An arginine at the start of a helix marks this site, the first of a cluster of arginines that lies beside a patch of strands and a loop bearing a glutamate. The target is a Eubacteriales protein annotated as an immunoglobulin, possibly a single domain of it, and the binder is a nanobody.

Target sequence: MELTAYERETIINYNEAEQTASVYTHNRALRRTLDKLAQERPEDCRIDRVSHEGAAADYIVPKSWVKIRPPRIASEAQKAASRAAAAKAKLARTNTRHGDD

Starting nanobody: QVQLVESGGGLVQAGGSLRLSCTASGRTFSIEYMAWFRQAPGKEREFLATVSWSTGITYYMDSVKGRFTISRDKGKNTVYLQMDSLKPEDTAVYYCTAEPDSDPYKYYWGQGTQVTVSS

Predicted structure:
């Protein structure tokens, strides 16, 4: 059965008594990340349940992995460093067109 | 369009084994997941197992965990279901499915292969 984008939820659920969180998701990019983590770090991340005939999965992860990361306010030094790195990368890209004849 | 063709079904005695195969053919695209389902007469379709195409991570429903093994061969665009310790309750038409990367949340279905387990 085809689900709408509205029905393709991601829900993170944890409580204050347990050390793990449940991540229920239809999101394919998130599932790719969690599948890889389940493969690489099975002691920390596991697939707990698949539902909706394979469309959604619940993963169990440590609560400490659940973060909300607002964008950081860059300092003037950080902004300057980023501008210098971008200029260096642009210069390197320009120079790669030259071949030895 | 993708075509999925199942094979390997048949009649087997209880306690026996069968290996099902499902090959994706036709216009090629990347696969996110492949899965196996079954449906017995008069019953709802039952999801059995799935495999992530890129990572190989698998999941099994409790009804088949420990008895069935899903695997894939990326080079042949083929998913397999090894069915061991078969029971008469496993009698059903078995279907494979594929969810493409380029059209996520949309599933392609094979036509099915009959598995009959005699007591």
């Amino acid at each position: 059965m085809e689900l709408t984008a509205y029905e393709r939820e991601t829900i993170i659920n944890y409580n204050e008594a347990e050390q793990t969180a449940s991540v229920y998701t239809h999101n394919r990019a998130l599932r790719r990340t969690l599948d890889k983590l389940a493969q690489e770090r099975p002691e920390d991340c596991r697939i707990d349940r698949v539902s909706h005939e394979g469309a959604a999965a619940d993963y169990i992860v440590p609560k400490s992995w659940v973060k909300i990361r607002p964008p950081r306010i860059a300092s003037e030094a950080q902004k300057a460093a980023s501008r210098a790195a971008a200029a260096k990368a642009k210069l390197a890209r320009t120079n790669t067109r030259h071949g030895d004849d | 369009q993708v075509q999925l063709v199942e094979s390997g079904g048949g009649l087997v005695q209880a306690g026996g084994s069968l290996r099902l195969s499902c090959t994706a053919s036709g216009r090629t695209f990347s696969i996110e997941y492949m899965a196996w389902f079954r449906q017995a007469p008069g019953k709802e379709r039952e999801f059995l197992a799935t495999v992530s195409w890129s990572t190989g991570i698998t999941y099994y429903m409790d009804s088949v965990k420990g008895r069935f093994t899903i695997s894939r061969d990326k080079g042949k665009n083929t998913v397999y279901l090894q069915m061991d310790s078969l029971k008469p309750e496993d009698t059903a038409v078995y279907y494979c499915t594929a969810e493409p990367d380029s059209d996520p949340y949309k599933y392609y279905w094979g036509q099915g292969t009959q598995v009959t387990v005699s007591s």

All structures and outcomes here are computed, and none has been measured at the bench. Residues are numbered sequentially along each chain, with no antibody scheme applied.

In the starting model, the binder's CDR3 meets that arginine, target Arg28, with Glu99 and Pro104, while its Tyr105 lies against target Arg8 and His26. In CDR1, Glu32 pairs with target Arg32, and Tyr33 hydrogen-bonds to target Arg31 and Asp35. CDR2 covers the far end of the helix with Thr55 and Ile57, and the strands with Tyr59. Framework residues Phe37, Arg45 and Phe47 gather around target Glu53. Each step alters the working design, the best nanobody so far.

Step 1 makes the CDR2 swap p.Thr55Val, which is expected to enhance affinity. Threonine rests against target Asp35 and Lys36, whereas valine rests against Lys36 and Gln39, and the backbone hydrogen bond to Gln39 persists. Trading a hydroxyl for a methyl preserves the branched shape and probably suits the hydrocarbon stretches of these long target side chains. Val55 joins the working design.

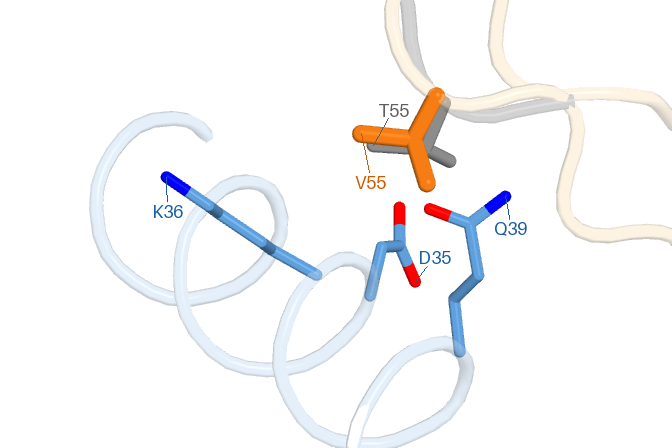
The p.Thr55Val swap beside target Asp35, Lys36 and Gln39, with the old side chain in gray, the new one in orange and target residues in blue. Only one of the repeated predictions is pictured each time, with dashes for its possible hydrogen bonds; the text counts only contacts that most of the models share.

Step 2 tries p.Val55Lys, and the result is expected to be a much weaker binder. Where valine sits against target Lys36 and Gln39, the lysine variant has no reliable placement on the target. A long, positive side chain next to target Lys36 plausibly brings both crowding and repulsion. Valine stays.

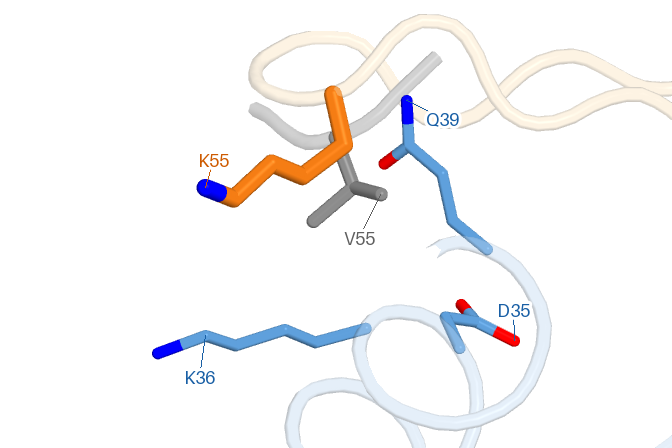
The p.Val55Lys swap with target Asp35, Lys36 and Gln39.

Step 3 combines p.Ser52Gly, p.Ile57Ser and p.Glu99Arg, and comes out far behind in the prediction. Beforehand, binder Ser52 only grazes target Asp35, Ile57 covers target Asp35, Ala38 and Gln39, and Glu99 forms a salt bridge with target Arg28. The new complex is too uncertain to read. Lost hydrophobic cover and a charge reversal facing an arginine are both plausible costs, but they cannot be separated.

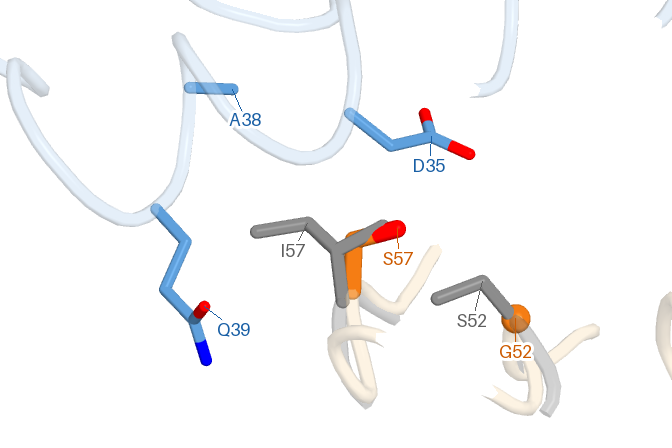
The p.Ile57Ser and p.Ser52Gly swaps, laid onto the earlier design's pose, with target Asp35, Ala38 and Gln39.

In step 4, p.Tyr33Arg, p.Ile57Ala and p.Tyr105Glu together are predicted to diminish binding sharply. Binder Arg33 forms a salt bridge with target Asp35, but puts a positive charge near target Arg31, to which the tyrosine hydrogen-bonds. Binder Ala57 reaches only target Asp35, and Glu105 pairs with target Arg8 while giving up the hydrogen bond to the target's His26 backbone. The new salt bridges, even with added backbone hydrogen bonds to target Arg28, apparently fail to repay the losses.

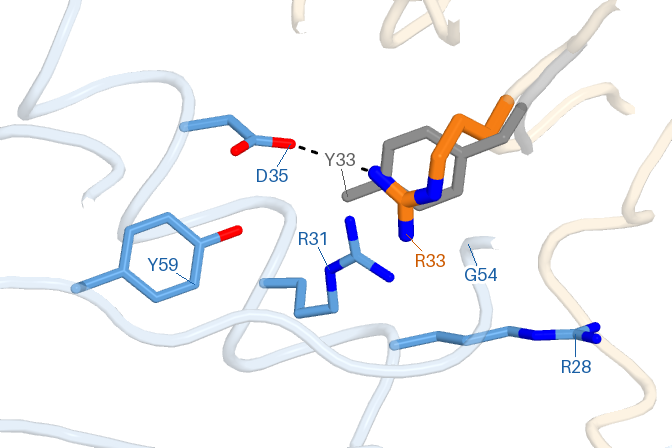
The p.Tyr33Arg swap with target residues including Arg28, Arg31 and Asp35.

Step 5 pairs p.Thr50Glu with p.Tyr59Asn in CDR2 and is predicted to be very harmful. In the working design, Thr50 just brushes target Val50, while Tyr59 lies across target Ile47, Arg49 and Val50. No dependable arrangement emerges for the variant. A charge and a small amide may both be poor partners for this largely nonpolar patch.

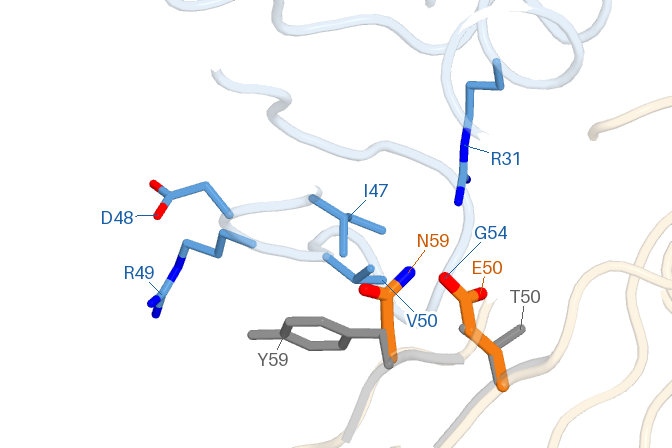
The p.Tyr59Asn and p.Thr50Glu swaps, superimposed on the earlier pose, near target Ile47, Arg49 and Val50.

Step 6 brings in p.Tyr33Phe, p.Ile57Asp and p.Glu99Gly, a set expected to reduce affinity greatly. The variant cannot be placed with confidence, so only the old contacts offer clues. The swaps remove the hydroxyl that can bond to target Arg31 and Asp35, set an acid beside Asp35, and delete a charged partner of target Arg28. Any of these could contribute.

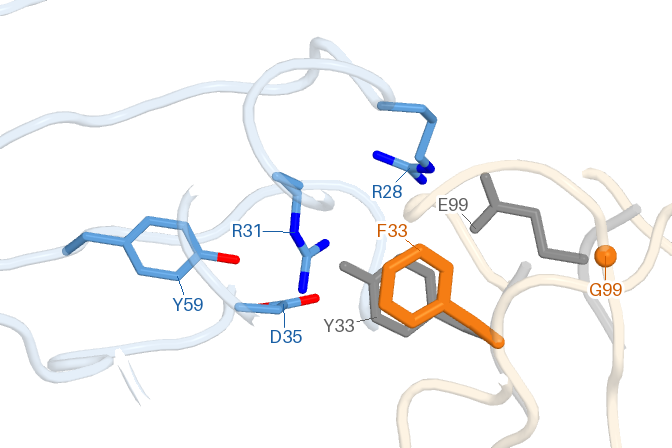
The p.Tyr33Phe and p.Glu99Gly swaps, laid onto the earlier pose, with target Arg28, Arg31 and Asp35.

Step 7 tests p.Tyr59Gln alone, and it falls far behind in the prediction. The tyrosine's packing against target Ile47, Arg49 and Val50 gives way to a complex with no trustworthy geometry. Here the loss belongs to a single swap, which suggests that the strands need a broad ring and that a flexible polar chain cannot stand in for it.

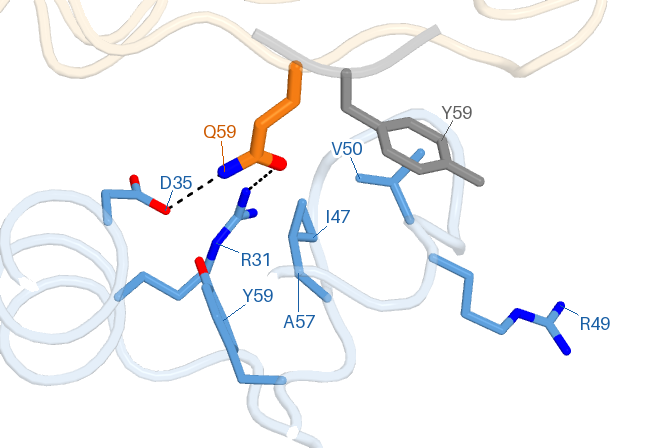
The binder's p.Tyr59Gln swap with target residues including Ile47, Arg49 and Val50.

Step 8, p.Tyr107Ser in CDR3, is predicted to be harmless but no improvement. The tyrosine touches target Met1 and hydrogen-bonds to target Arg28. Serine makes no lasting contact, though binder Tyr105 picks up target Glu2. The contacts of Tyr107 therefore seem dispensable, but with nothing gained the working design keeps it.

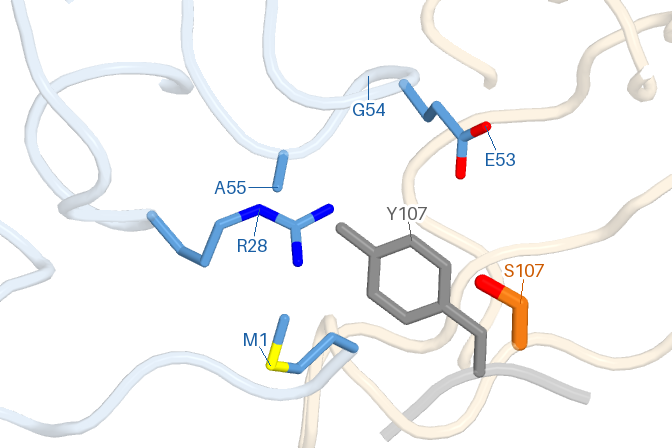
The p.Tyr107Ser swap with target Met1, Arg28 and Glu53.

With p.Thr50His and p.Tyr105Arg, step 9 comes out about level in the prediction. Binder His50 settles against target Val50, which threonine hardly reaches. Binder Arg105 exchanges the tyrosine's contacts for a salt bridge with target Glu2, at the price of lying near the like charge of target Arg8. Target Arg28 loses its hydrogen bond with binder Tyr107 and gains one with the binder's Pro100 backbone. Gains and losses may cancel, and neither swap is kept.

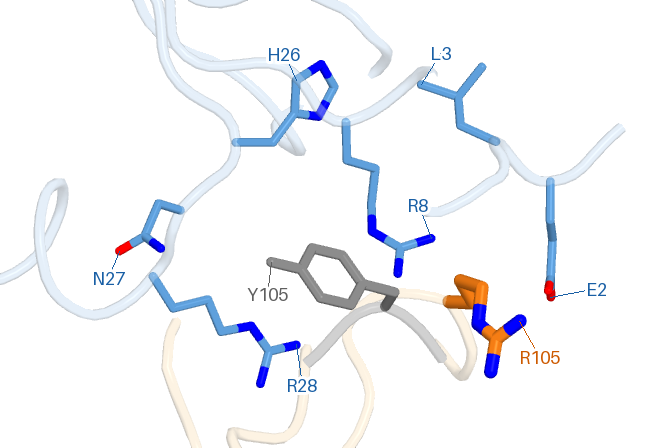
The p.Tyr105Arg swap with target Glu2, Arg8, His26 and Arg28.

Step 10 applies p.Tyr33Leu, p.Glu99Thr and p.Tyr105Phe, giving what is expected to be a far weaker binder. The model finds no convincing way to dock it. Leucine cannot reproduce the side-chain hydrogen bonding of binder Tyr33 to target Arg31 and Asp35, and threonine cannot form a salt bridge with target Arg28. Phenylalanine may also forfeit the bond to target His26, so the blame cannot be assigned to one swap.

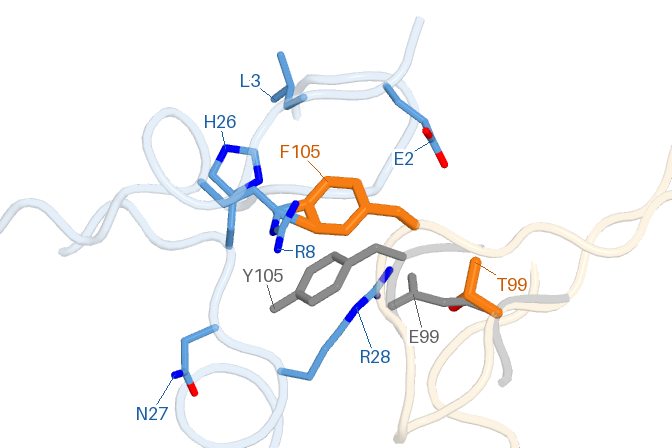
The p.Tyr105Phe and p.Glu99Thr swaps with target Arg8, His26 and Arg28.

In step 11, p.Tyr33Asp, p.Ile57Ser and p.Tyr59Val are predicted to diminish binding severely. The original side chains span the target from Arg31 on the helix to Val50 on the strands, and their smaller replacements yield no credible complex. Stripping so much packing surface is a likely cause, perhaps compounded by an acid facing target Asp35.

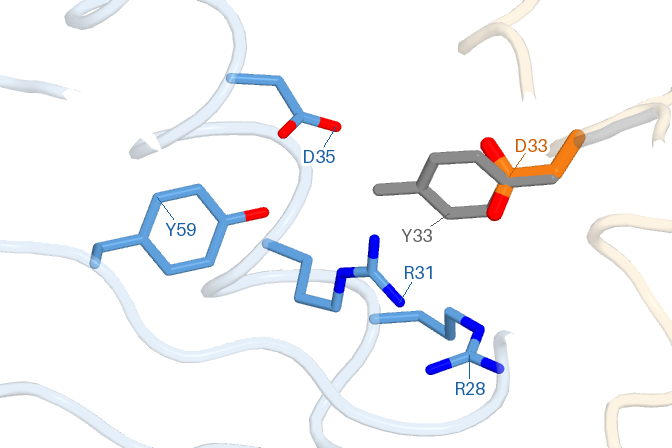
The p.Tyr33Asp swap, overlaid on the earlier pose, with target Arg28, Arg31 and Asp35.

Step 12 makes the swap p.Val55Leu, which is expected to reduce affinity. Leucine retains valine's contacts with target Lys36 and Gln39 and adds target Asp35, but neighboring binder Ile57 loses touch with target Ala38. Taken with the threonine and lysine results, this suggests that position 55 prefers a side chain that is compact as well as nonpolar. The working design still carries only p.Thr55Val.

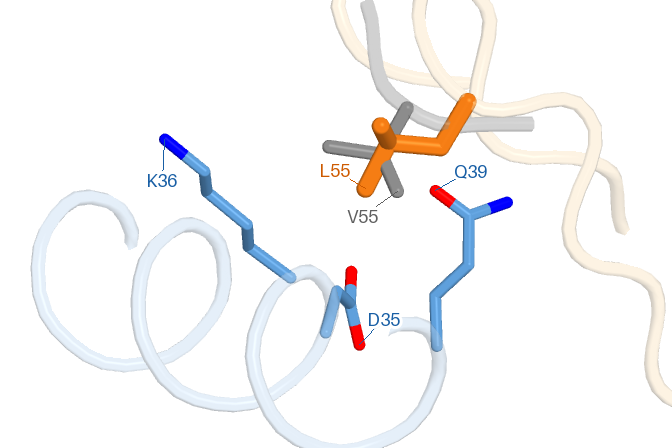
The p.Val55Leu swap with target Asp35, Lys36 and Gln39.

Step 13 groups p.Tyr33Ile, p.Lys106Tyr and p.Tyr107Leu, and is predicted to be strongly harmful. Binder Ile33 touches target Arg28 but abandons the hydrogen bonds to target Arg31 and Asp35. Binder position 106 has no steady contact before or after, and Leu107 lets go of target Met1 and Arg28. Since step 8 sheds those same contacts without cost, position 33 is the likeliest cause, although it is not isolated.

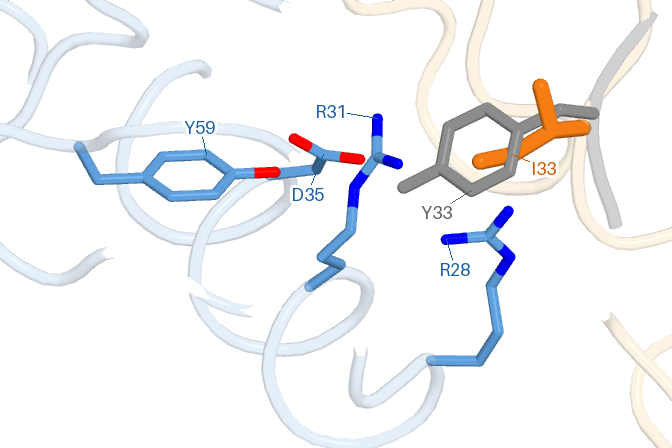
The p.Tyr33Ile swap with target Arg28, Arg31 and Asp35.

Step 14 pairs p.Asp101Glu with p.Tyr107Arg in CDR3 and is predicted to boost binding. Binder Asp101 scarcely reaches target Arg32, while glutamate, longer by a methylene, lies against it and forms a salt bridge. Binder Arg107 leaves target Met1 and Arg28 for target Glu53, pairing with its charge and hydrogen-bonding to its backbone. Elsewhere, binder Tyr33 and Val55 gain packing on target Asp35, and Tyr105 gains target Glu2 but loses its bond to target His26. Better charge matching plausibly explains the gain, whichever swap supplies more of it, and both are carried forward.

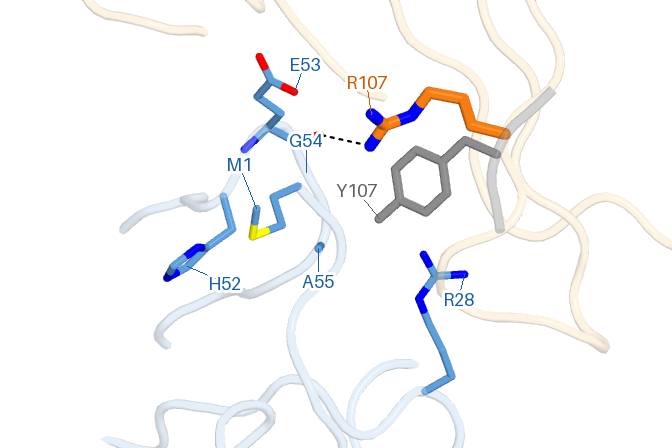
The p.Tyr107Arg swap with target Met1, Arg28 and Glu53.

Step 15, p.Glu99Asp, is expected to leave affinity about where it is. The shorter acid keeps the salt bridge to target Arg28, which now also pairs with binder Glu32. Meanwhile binder Arg107 loses its salt bridge to target Glu53, and Tyr105 slips off target Glu2. Either acid appears able to serve at position 99, and the working design is unchanged.

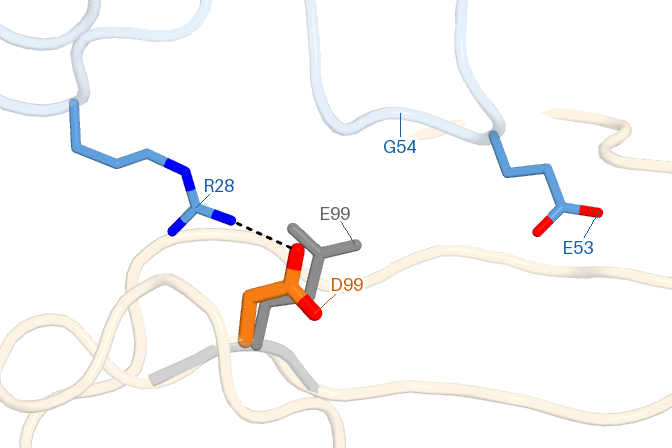
The p.Glu99Asp swap with target Arg28, Glu53 and Gly54.

Step 16 introduces p.Tyr59Pro, and this variant is expected to be a much weaker binder. Proline still touches target Ile47 and Val50 but misses Arg49. Packing also thins along the helix, where binder Tyr33 no longer leans on target Asp35, nor Ile57 on target Gln39. As with glutamine, the missing aromatic surface is a likely cost, and proline may strain the backbone too.

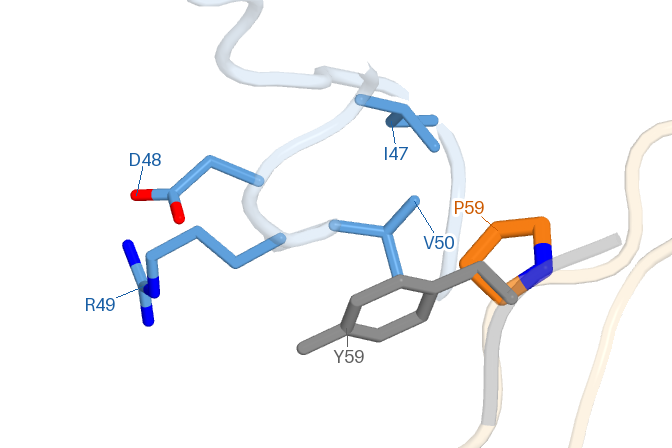
The p.Tyr59Pro swap with target Ile47, Asp48, Arg49 and Val50.

Step 17 combines p.Glu32Asp, p.Ile57Leu and p.Glu99Asp, and comes out ahead in the prediction. Binder Asp32 forms salt bridges with target Arg28 and Arg32, where glutamate pairs only with Arg32. Binder Leu57 keeps target Asp35 and trades Ala38 and Gln39 for the hydrophobic Ile47. Binder Asp99 holds target Arg28, with the same losses at binder positions 105 and 107 as in step 15. Because p.Glu99Asp alone is neutral, the gain probably involves one or both of its companions. All three enter the working design.

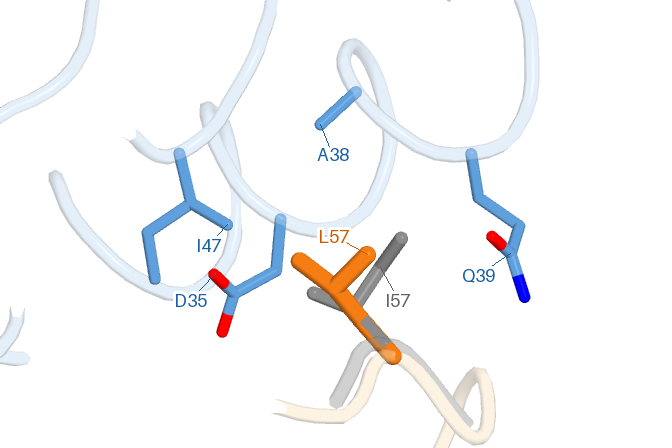
The p.Ile57Leu swap with target Asp35, Ala38, Gln39 and Ile47.

In step 18, p.Asp32Trp, p.Tyr33Trp and p.Arg107Tyr are expected to reduce affinity substantially. Binder Trp32 lies against target Arg28 and Arg31 but cannot make the aspartate's salt bridges. Binder Trp33 still bonds to target Asp35 and reaches Ile47, yet loses Arg28 and Arg31. Binder Tyr107 preserves the hydrogen bond to the target's Glu53 backbone, so the CDR1 swaps are the likelier source of the loss. None is kept.

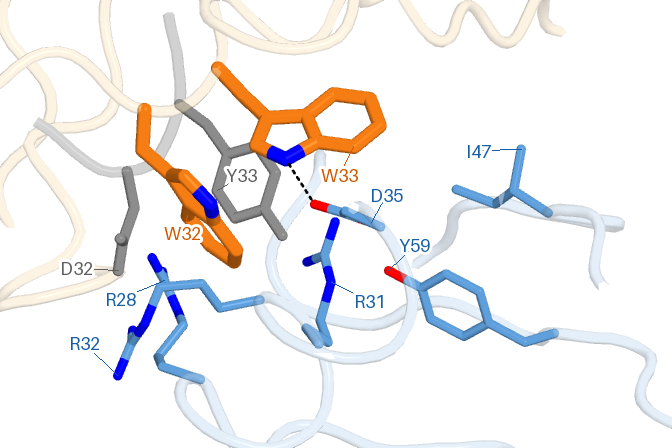
The p.Tyr33Trp and p.Asp32Trp swaps with target Arg28, Arg31, Arg32, Asp35 and Ile47.

The best design overall is the one from step 17, carrying p.Glu32Asp, p.Thr55Val, p.Ile57Leu, p.Glu99Asp, p.Asp101Glu and p.Tyr107Arg. Its interface is modelled with confidence, and it is expected to be a far stronger binder than the starting nanobody.

Its sequence: QVQLVESGGGLVQAGGSLRLSCTASGRTFSIDYMAWFRQAPGKEREFLATVSWSVGLTYYMDSVKGRFTISRDKGKNTVYLQMDSLKPEDTAVYYCTADPESDPYKRYWGQGTQVTVSS

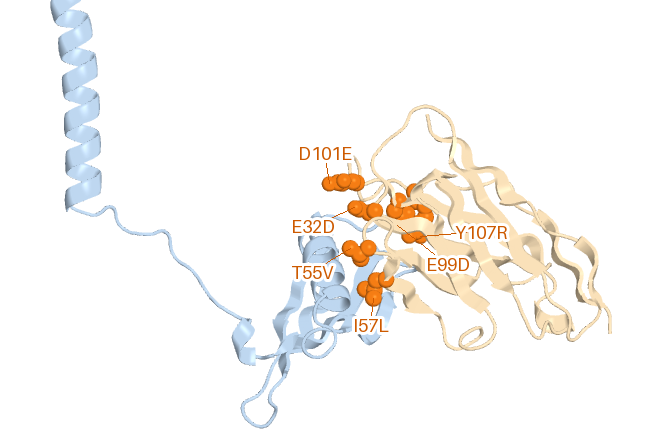
The whole final complex, with the target in pale blue, the binder in pale orange and the side chains that differ from the start as orange spheres.

Against this target, the predictions favor acids facing the arginine cluster: aspartate at binder position 32 for target Arg28 and Arg32, either acid at 99 for Arg28, and glutamate at 101 for Arg32. They favor tyrosine at 33, which can bond to both target Arg31 and Asp35. Every variant lacking it fares badly, though always alongside other swaps. Along the helix and strands, they favor a compact valine at 55, a sizeable aliphatic residue such as leucine at 57, and tyrosine at 59, with the choices at 55 and 59 backed by single swaps. Framework Phe37 and Phe47 cover the target's Glu53 loop but are untested. Binder positions 105 and 107 look more forgiving, with arginine at 107 able to reach that loop.

The predictions argue against lysine or extra bulk at 55 and against giving up the ring at 59. On the less direct evidence of combined swaps, they also discourage small or polar residues at 57, replacing the tyrosine at 33, and removing the negative charge at 32 or 99.